Editing a minibinder against a Flavobacteriales OmpH family protein

The target is an OmpH family outer membrane protein from a Flavobacteriales bacterium: MVKRNIMKKILLLFGILFALSSQAQKIAFVNTDKILEKIPEYKSAQEKLDALALQYQKEIEEKQDAINQLNASFQADKILLSKSMRIKRSEEVNKAEFELSELRKKYFGPKGNLFKERQKMVKPIQDKVYKAIQEMADSGRFAFVLDSSSEIAVLYYSDKYDKTDAVLKNLGYL

The starting design is a 64-residue minibinder: SVEMQFLENYAEEQRRNAPRIVRELEEKERRARAGEPVDEAEVRRLEEDLIDIPEFFIAYSRLR

In silico complex, binder last:
């Protein structure tokens, strides 16, 4: 009788402890594309990067056209050239093509000018957005924040858990 | 964006070039094993060009 009542109290205590440990994790959603499109510094950075990319592409195209003309001139002369002169003219075209390939890499490569400029301009903005997301998550006691603009396979979430506007308000853009 | 389109175009060009670069490196390795001289600067350049492909996707994933 007494041991049975103690056993019931022990089972009740474990049931309470189990219930407390089984609480669902809070998840928030933010749309980072919508956040970034509201930030004037991000828009300005993107416009500058687009202008720089167009400038680089124009320079590449001009150099490609010069190479095409050089090669066309070589092909037109070729039958009249000595073997040694054909080799020299071919090497001239090949050198120009190599130099253009290196310039494309300098401008558009992963260690190139465009990526470096984007990192320089955009990283401070991303850091501000990330900090605002973290502050929102802490104040709302969210365990996870998912980016609804990413390729996540979520069919529905309620507006209560969409915190995009809260993050924008924290940033001063709403 | 125009910038992102041009970056993607460069990455796709390098992806299409990768089989040729691998063949060139394999040929240079074979010639080196046969005792022939190899331009080590050109080998390094080709190896860097291959590494740029995965590095592009890492750098791209950090951009928006």
């Amino acid at each position: 009788m007494v041991k049975r009542n103690i056993m019931k109290k022990i089972l009740l205590l474990f049931g309470i402890l189990f219930a407390l440990s089984s609480q669902a994790q809070k998840i928030a959603f933010v749309n980072t594309d919508k956040i970034l499109e509201k930030i004037p510094e991000y828009k300005s950075a993107q416009e500058k990067l687009d202008a720089l990319a167009l400038q680089y592409q124009k320079e590449i195209e001009e150099k490609q056209d010069a190479i095409n003309q050089l090669n066309a001139s070589f092909q037109a002369d070729k039958i009249l050239l000595s073997k040694s002169m054909r080799i020299k003219r071919s090497e001239e075209v090949n050198k120009a093509e190599f130099e253009l390939s290196e310039l494309r890499k300098k401008y558009f490569g992963p260690k190139g000018n465009l990526f470096k400029e984007r990192q320089k301009m955009v990283k401070p903005i991303q850091d501000k957005v990330y900090k605002a997301i973290q502050e929102m998550a802490d104040s709302g006691r969210f365990a996870f924040v998912l980016d609804s603009s990413s390729e996540i396979a979520v069919l529905y979430y309620s507006d209560k858990y969409d915190k995009t506007d809260a993050v924008l308000k924290n940033l001063g853009y709403l | 964006s125009v910038e992102m389109q041009f970056l993607e175009n460069y990455a796709e060009e390098q992806r299409r070039n990768a089989p040729r670069i691998v063949r060139e490196l394999e040929e240079k390795e074979r010639r080196a094993r046969a005792g022939e001289p190899v331009d080590e600067a050109e080998v390094r350049r080709l190896e860097e060009d291959l590494i740029d492909i995965p590095e592009f996707f890492i750098a791209y994933s950090r951009l928006r």

The site is mostly helical. One stretch of the target presents Q46, L49, D50, A53, L54 and Q57. Another runs from F98 to R118, mixing charged side chains with the greasy F108, L114 and F115, and includes a loop at G109, P110 and K111. The binder's first helix bridges both stretches, while its second lies along the latter. All the structures and binding effects here come from computation, not measurement. Each round edits the incumbent, the best design so far.

What does E48H/D52P do in the second helix? Predicted binding is sharply reduced, and the binder cannot be placed with confidence. Its E48 only grazes target K105, while its D52 rests against target P110. Proline lacks a backbone amide hydrogen and disrupts helices, so D52P is the likelier cause.

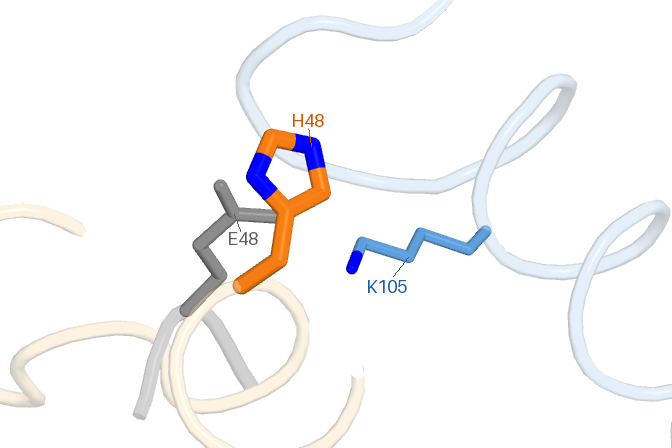
E48H near target K105, overlaid on the earlier pose, with the old side chain gray, the new one orange and target residues blue. In every panel, a dashed line is a polar contact in that particular model; the description keeps to bonds found in a majority of the models.

How does D52V/L63I fare? Predicted binding is essentially unchanged, and the incumbent stays. Binder V52 only brushes target P110, and I63 gives up leucine's contacts with target F115 and R118 for a faint touch on Q126. The thinner contacts do not explain the tie.

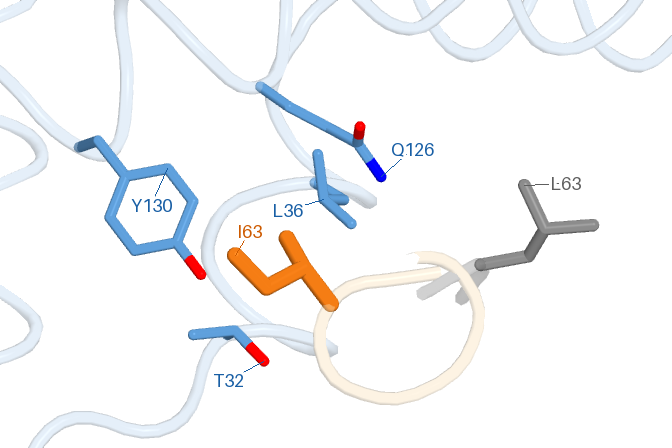
L63I with target L36, Q126 and Y130, the old binder overlaid on the new pose.

What about Y10R/A59K, one edit in each helix? The design is predicted to bind far worse, with no reliable pose. Binder Y10 lies against target R104, K105, F108 and G109, so arginine would replace an aromatic ring with a positive charge beside positive neighbors. A59, next to target F115, also turns positive, and the two effects cannot be separated here.

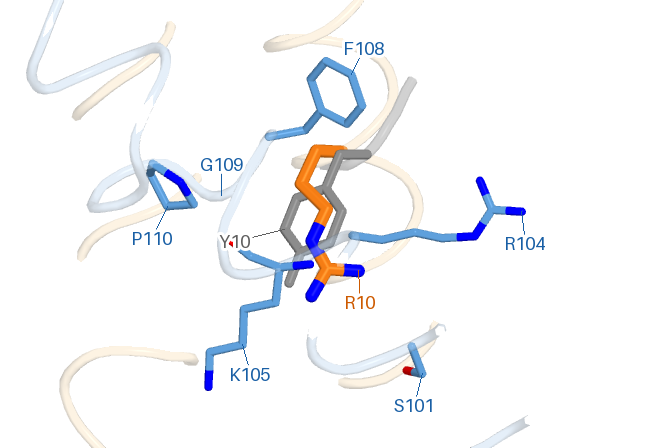
Y10R among target R104, K105, F108 and G109.

Does L7F/E48T change anything? Predicted affinity is about the same, so neither edit is kept. Binder F7 meets the same target residues as leucine, F108, L114 and F115, suggesting that this greasy patch accepts either. T48 makes no lasting contact. Elsewhere, binder F56 gains target G109, D52 leaves target P110, and D49 nears the like-charged target E102.

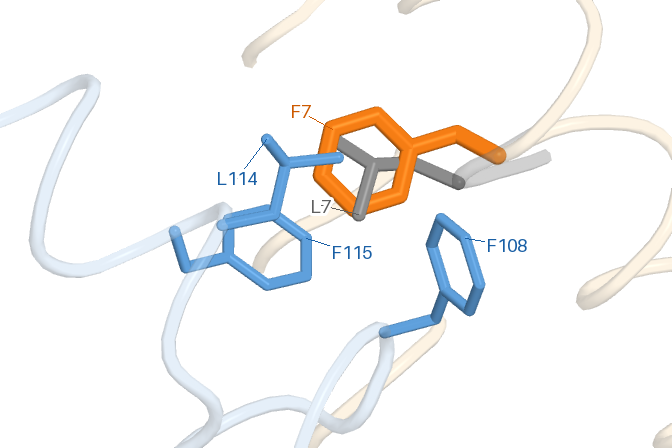
L7F beside target F108, L114 and F115.

What happens with E3V/E48V? The result is a poorer predicted binder whose placement is uncertain. Binder E3 hydrogen-bonds to target Q46, forms a salt bridge with R118 and touches L49, A53 and L114. Valine is too short to span all that, and is a weak helix former at either position, which may contribute.

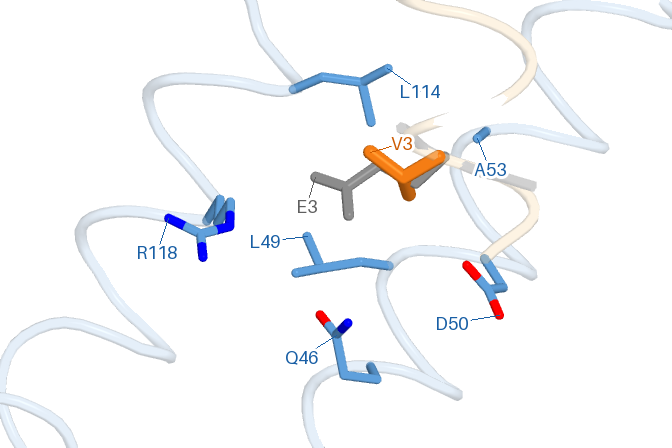
E3V with target Q46, D50, L114 and R118.

How does V2P/L63M, near the two ends, compare? It is predicted to bind better and becomes the incumbent. Binder P2 keeps valine's contacts with target D50 and L54, at the start of a helix, where proline fits comfortably. Flexible M63 holds target F115 and R118, reaches Q119 and adds a backbone hydrogen bond with R118. Those additions may outweigh binder S1 losing target Q46 and E3 losing target A53, though neither edit is isolated.

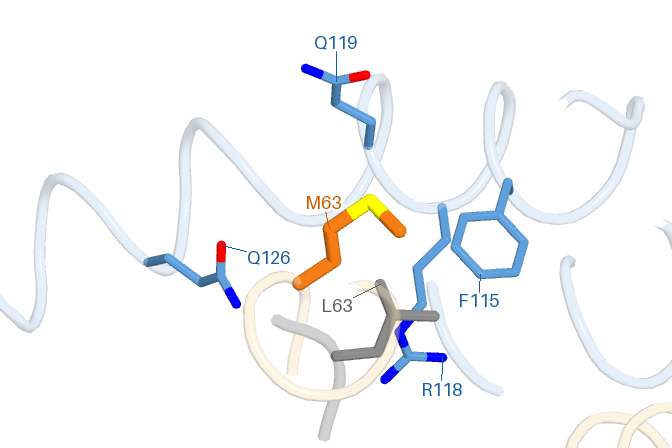
L63M with target F115, R118 and Q119.

What does Y10F/R64L bring? Predicted affinity is lower. Binder F10 keeps tyrosine's neighbors, losing only the hydroxyl. At the binder's tail, L64 trades a salt bridge with target D33 for contact with L36 and Q126. The lost charge pair or the missing hydroxyl could be responsible.

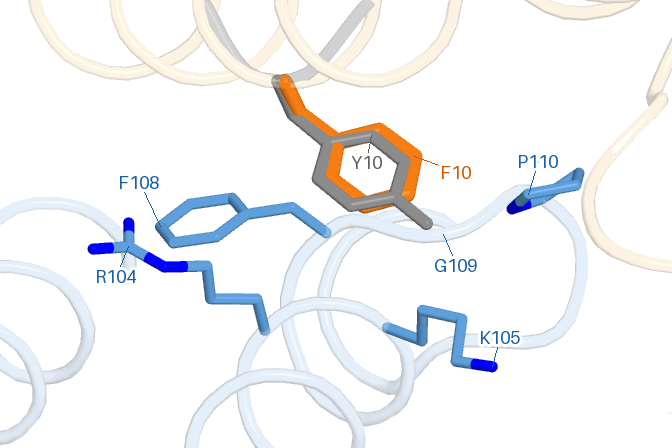
Y10F against target R104, K105, F108 and G109.

And E3P/R45T? Predicted binding is greatly reduced, and no dependable pose emerges. Proline removes binder E3's links to target Q46 and R118 and sits directly after another proline, possibly distorting the helix's start. Threonine is probably too short to reach target F98 as binder R45 does.

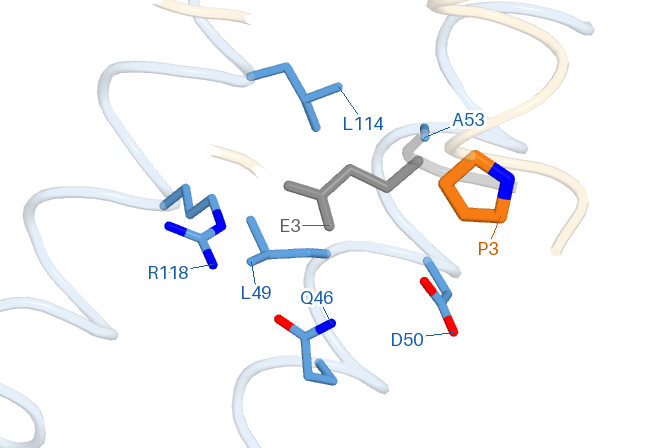
E3P with target Q46, L49, D50 and R118.

Where does F6E/R64S land? It is a much poorer predicted binder, with an unresolved position on the target. Binder F6 nestles among target A53, L54, Q57 and F108, and burying a charge in that largely nonpolar spot is likely costly. Serine also removes binder R64's pairing with target D33.

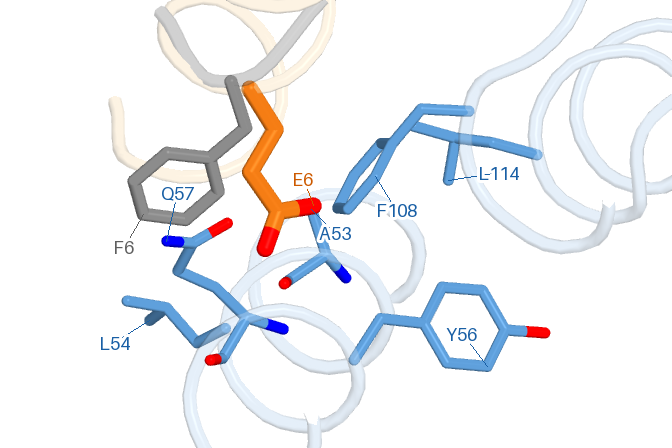
F6E near target A53, L54, Q57 and F108, overlaid on the earlier pose.

What comes of two lysines, R45K/A59K? Predicted binding is improved, and both edits are carried forward. Binder K45 keeps target F98 and adds a salt bridge with E102, despite approaching the positive K105. Where alanine scarcely reached target F115, K59 lays its long chain against F115 and P110 and hydrogen-bonds to the P110 backbone. Binder D52 also picks up target P110 and K111. Since A59K is acceptable here, Y10R looks the likelier problem in their earlier pairing.

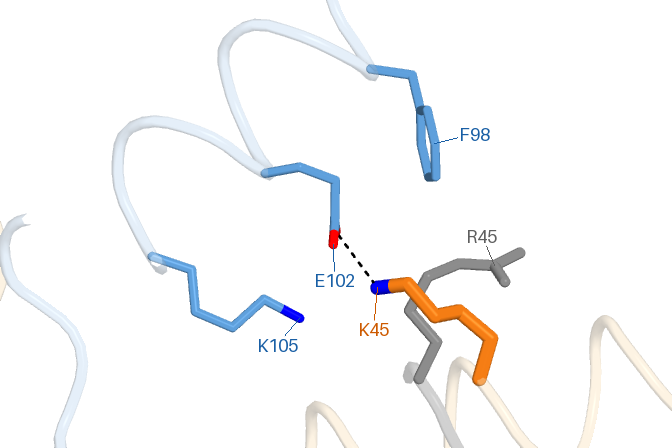
R45K with target F98, E102 and K105.

How does E3M/E55F do? Predicted affinity is far lower, and the pose is unreliable. Both edits remove a salt bridge, binder E3's with target R118 and E55's with target K111. Nonpolar side chains cannot replace those pairings, but this round does not show which matters more.

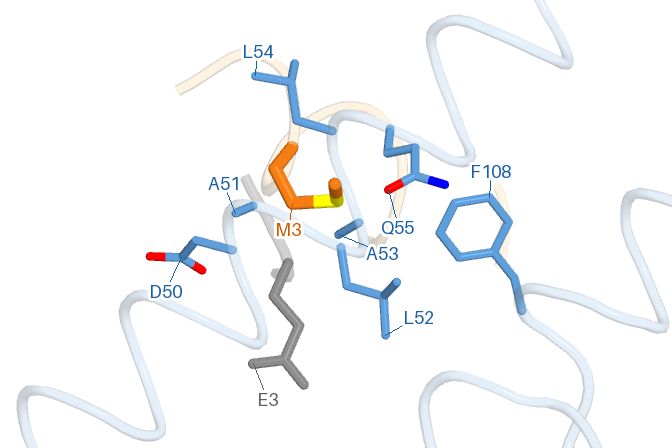
E3M near target D50, A53 and L54, overlaid on the earlier pose.

What is the effect of Y10T/R64Y? The design is predicted to bind much worse and has no convincing placement. Binder R64 has no persistent target contact in this incumbent, so suspicion falls on position 10, where little threonine could hardly cover target R104, K105, F108 and G109.

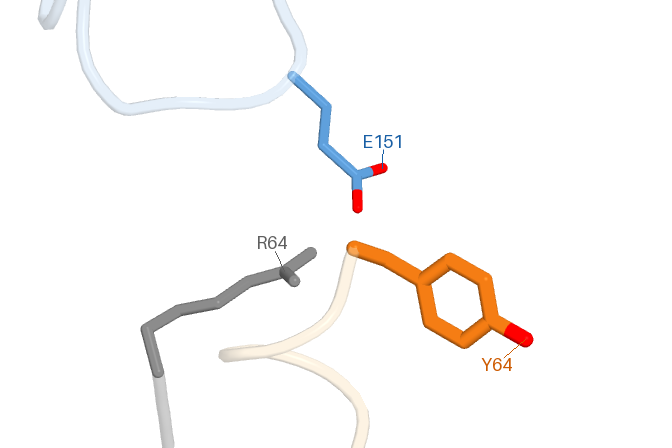
R64Y near target E151, overlaid on the earlier pose.

What about the adjacent pair E55Y/F56A? Predicted binding is heavily reduced, leaving the pose in doubt. Tyrosine cancels the charge that binder E55 offers target K111, and alanine strips away the F56 ring that touches target P110 and F115. Either could loosen the hold on the loop.

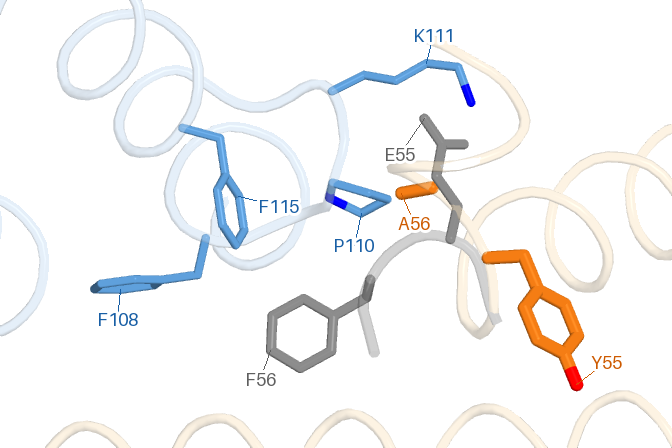
E55Y/F56A with target P110, K111 and F115, overlaid on the earlier pose.

How does L7G/E55V compare? It is a far poorer predicted binder, without a trustworthy pose. Glycine deletes binder L7's side chain from target F108, L114 and F115 and tends to destabilize helices. Valine at binder position 55 cannot pair with target K111.

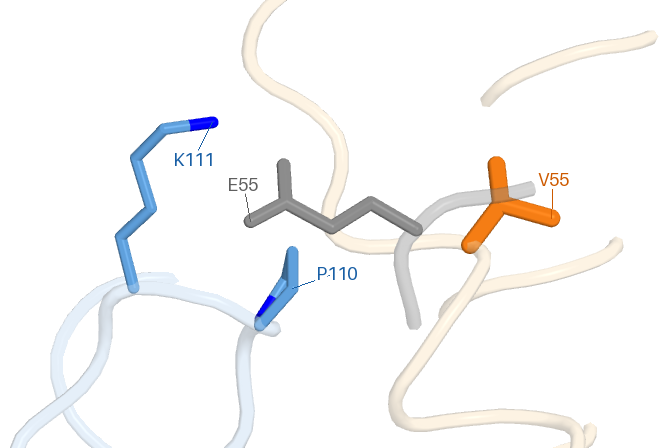
E55V beside target P110 and K111, overlaid on the earlier pose.

What does E3Q/Y10I do in the first helix? Predicted affinity is much lower, and the binder's placement is unclear. Glutamine keeps binder E3's shape but not its charge pairing with target R118. Isoleucine is the more drastic change, plausibly unable to cover the target surface from R104 to G109 as a flat ring does.

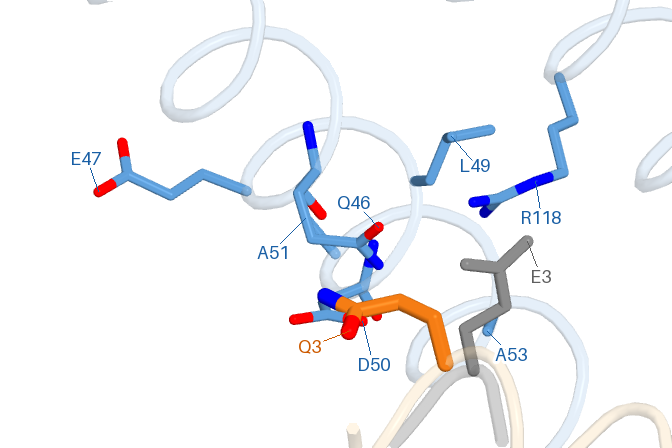
E3Q near target Q46, D50 and R118, overlaid on the earlier pose.

And E3M/F6I, in the same helix? This design is predicted to bind better and takes over as incumbent. Binder M3 gives up target Q46, L49 and R118, but keeps L114 and the backbone hydrogen bond with D50, and now leans on D50 and A53. It also removes a negative charge beside D50, which may offset the lost salt bridge. Binder I6 retains phenylalanine's partners, while L7 loses target F115. The credit belongs to the pair, though it suggests E55F was the main liability when E3M appeared before.

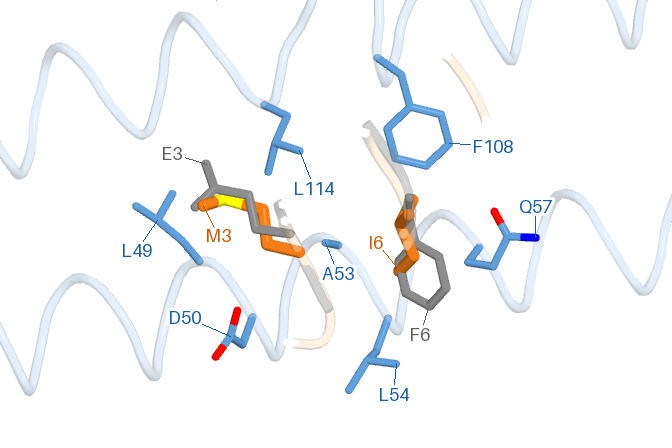
E3M/F6I with target D50, A53, L54, F108 and L114.

What happens with Y10S/E55Y? Predicted binding is strongly reduced, and the pose cannot be trusted. The binder loses both the ring against target F108 and the acid that pairs with target K111. This fits the other losses at both positions without separating them.

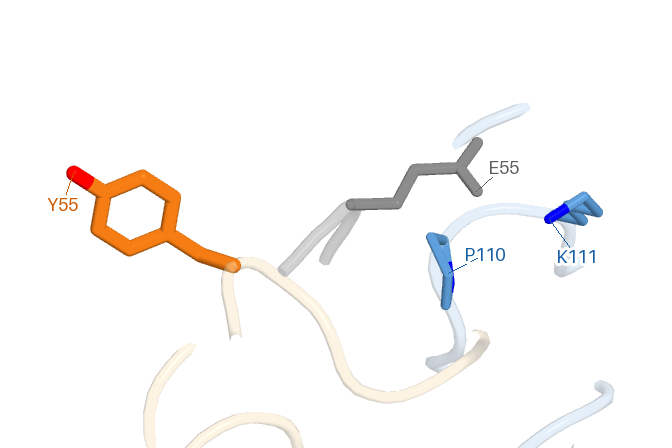
E55Y beside target P110 and K111, overlaid on the earlier pose.

How does E13N/E55D fare? It is predicted to bind worse. Binder E13 only skims target R104, and asparagine loses even that. D55 keeps the negative charge and the contact with target P110, but not the salt bridge with K111. Aspartate is one carbon shorter, so reach seems to matter along with charge.

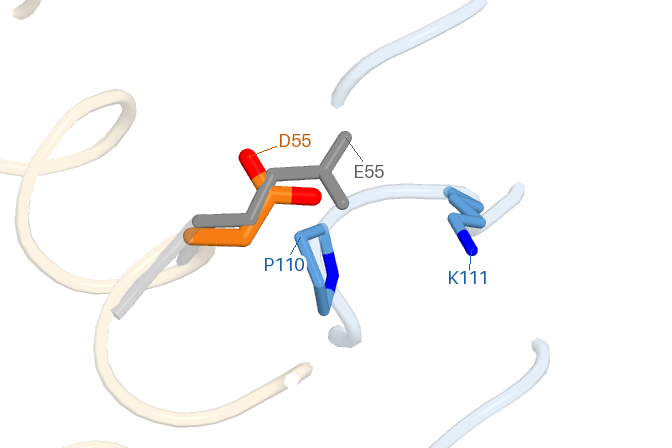
E55D with target P110 and K111.

What do two tyrosines, M3Y/D49Y, do? Predicted affinity is far lower. Binder Y3 keeps methionine's contacts and adds target L49 and R118, but L7 loses target F108. Binder Y49 swaps a salt bridge with target K105 for a hydrogen bond to S101, and K45 loses target E102. Although binder D52 picks up target K105, the bulky rings may disturb more than they add.

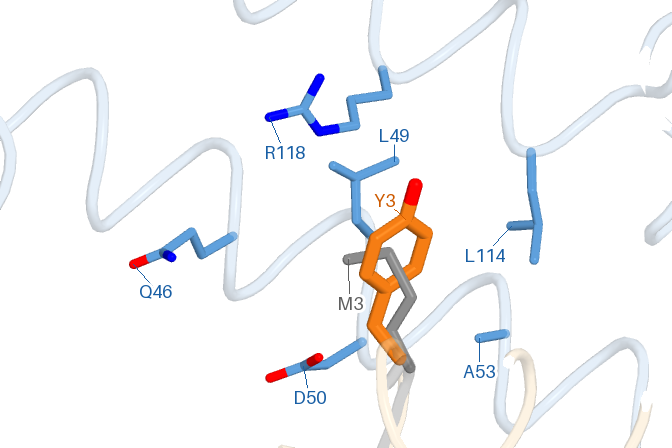
M3Y among target L49, D50, A53, L114 and R118.

The best design overall carries V2P/E3M/F6I/R45K/A59K/L63M. It has a confidently modelled interface and is predicted to bind far better than the start: SPMMQILENYAEEQRRNAPRIVRELEEKERRARAGEPVDEAEVRKLEEDLIDIPEFFIKYSRMR

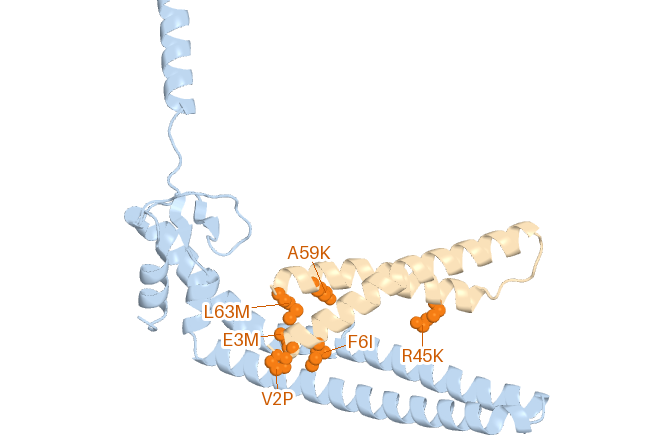
The final complex, with the target pale blue, the binder pale orange and side chains that differ from the start as orange spheres.

So what does this target want? Since edits came in pairs, single-position preferences are inferences. On the binder's first helix, the predictions favor a nonpolar face: proline at 2 against target D50 and L54, methionine at 3 with isoleucine at 6 around target A53, and leucine or phenylalanine at 7 against target F108 and L114. They favor keeping tyrosine at 10, since every design that replaces it is a poorer predicted binder.

On the second helix, they favor matched charges, with binder K45 facing target E102, D49 facing K105, and the full length of E55 reaching K111. Binder D52 also pairs with target K111, but appears more replaceable. Binder F56, K59 and M63 supply a ring and long, flexible chains around target F115, with K59 also bonding to the loop backbone.

The predictions argue against proline in mid-helix, a charge at binder position 6, stripping the side chains from 7 or 56, tyrosines at 3 and 49 together, and shortening or neutralizing E55.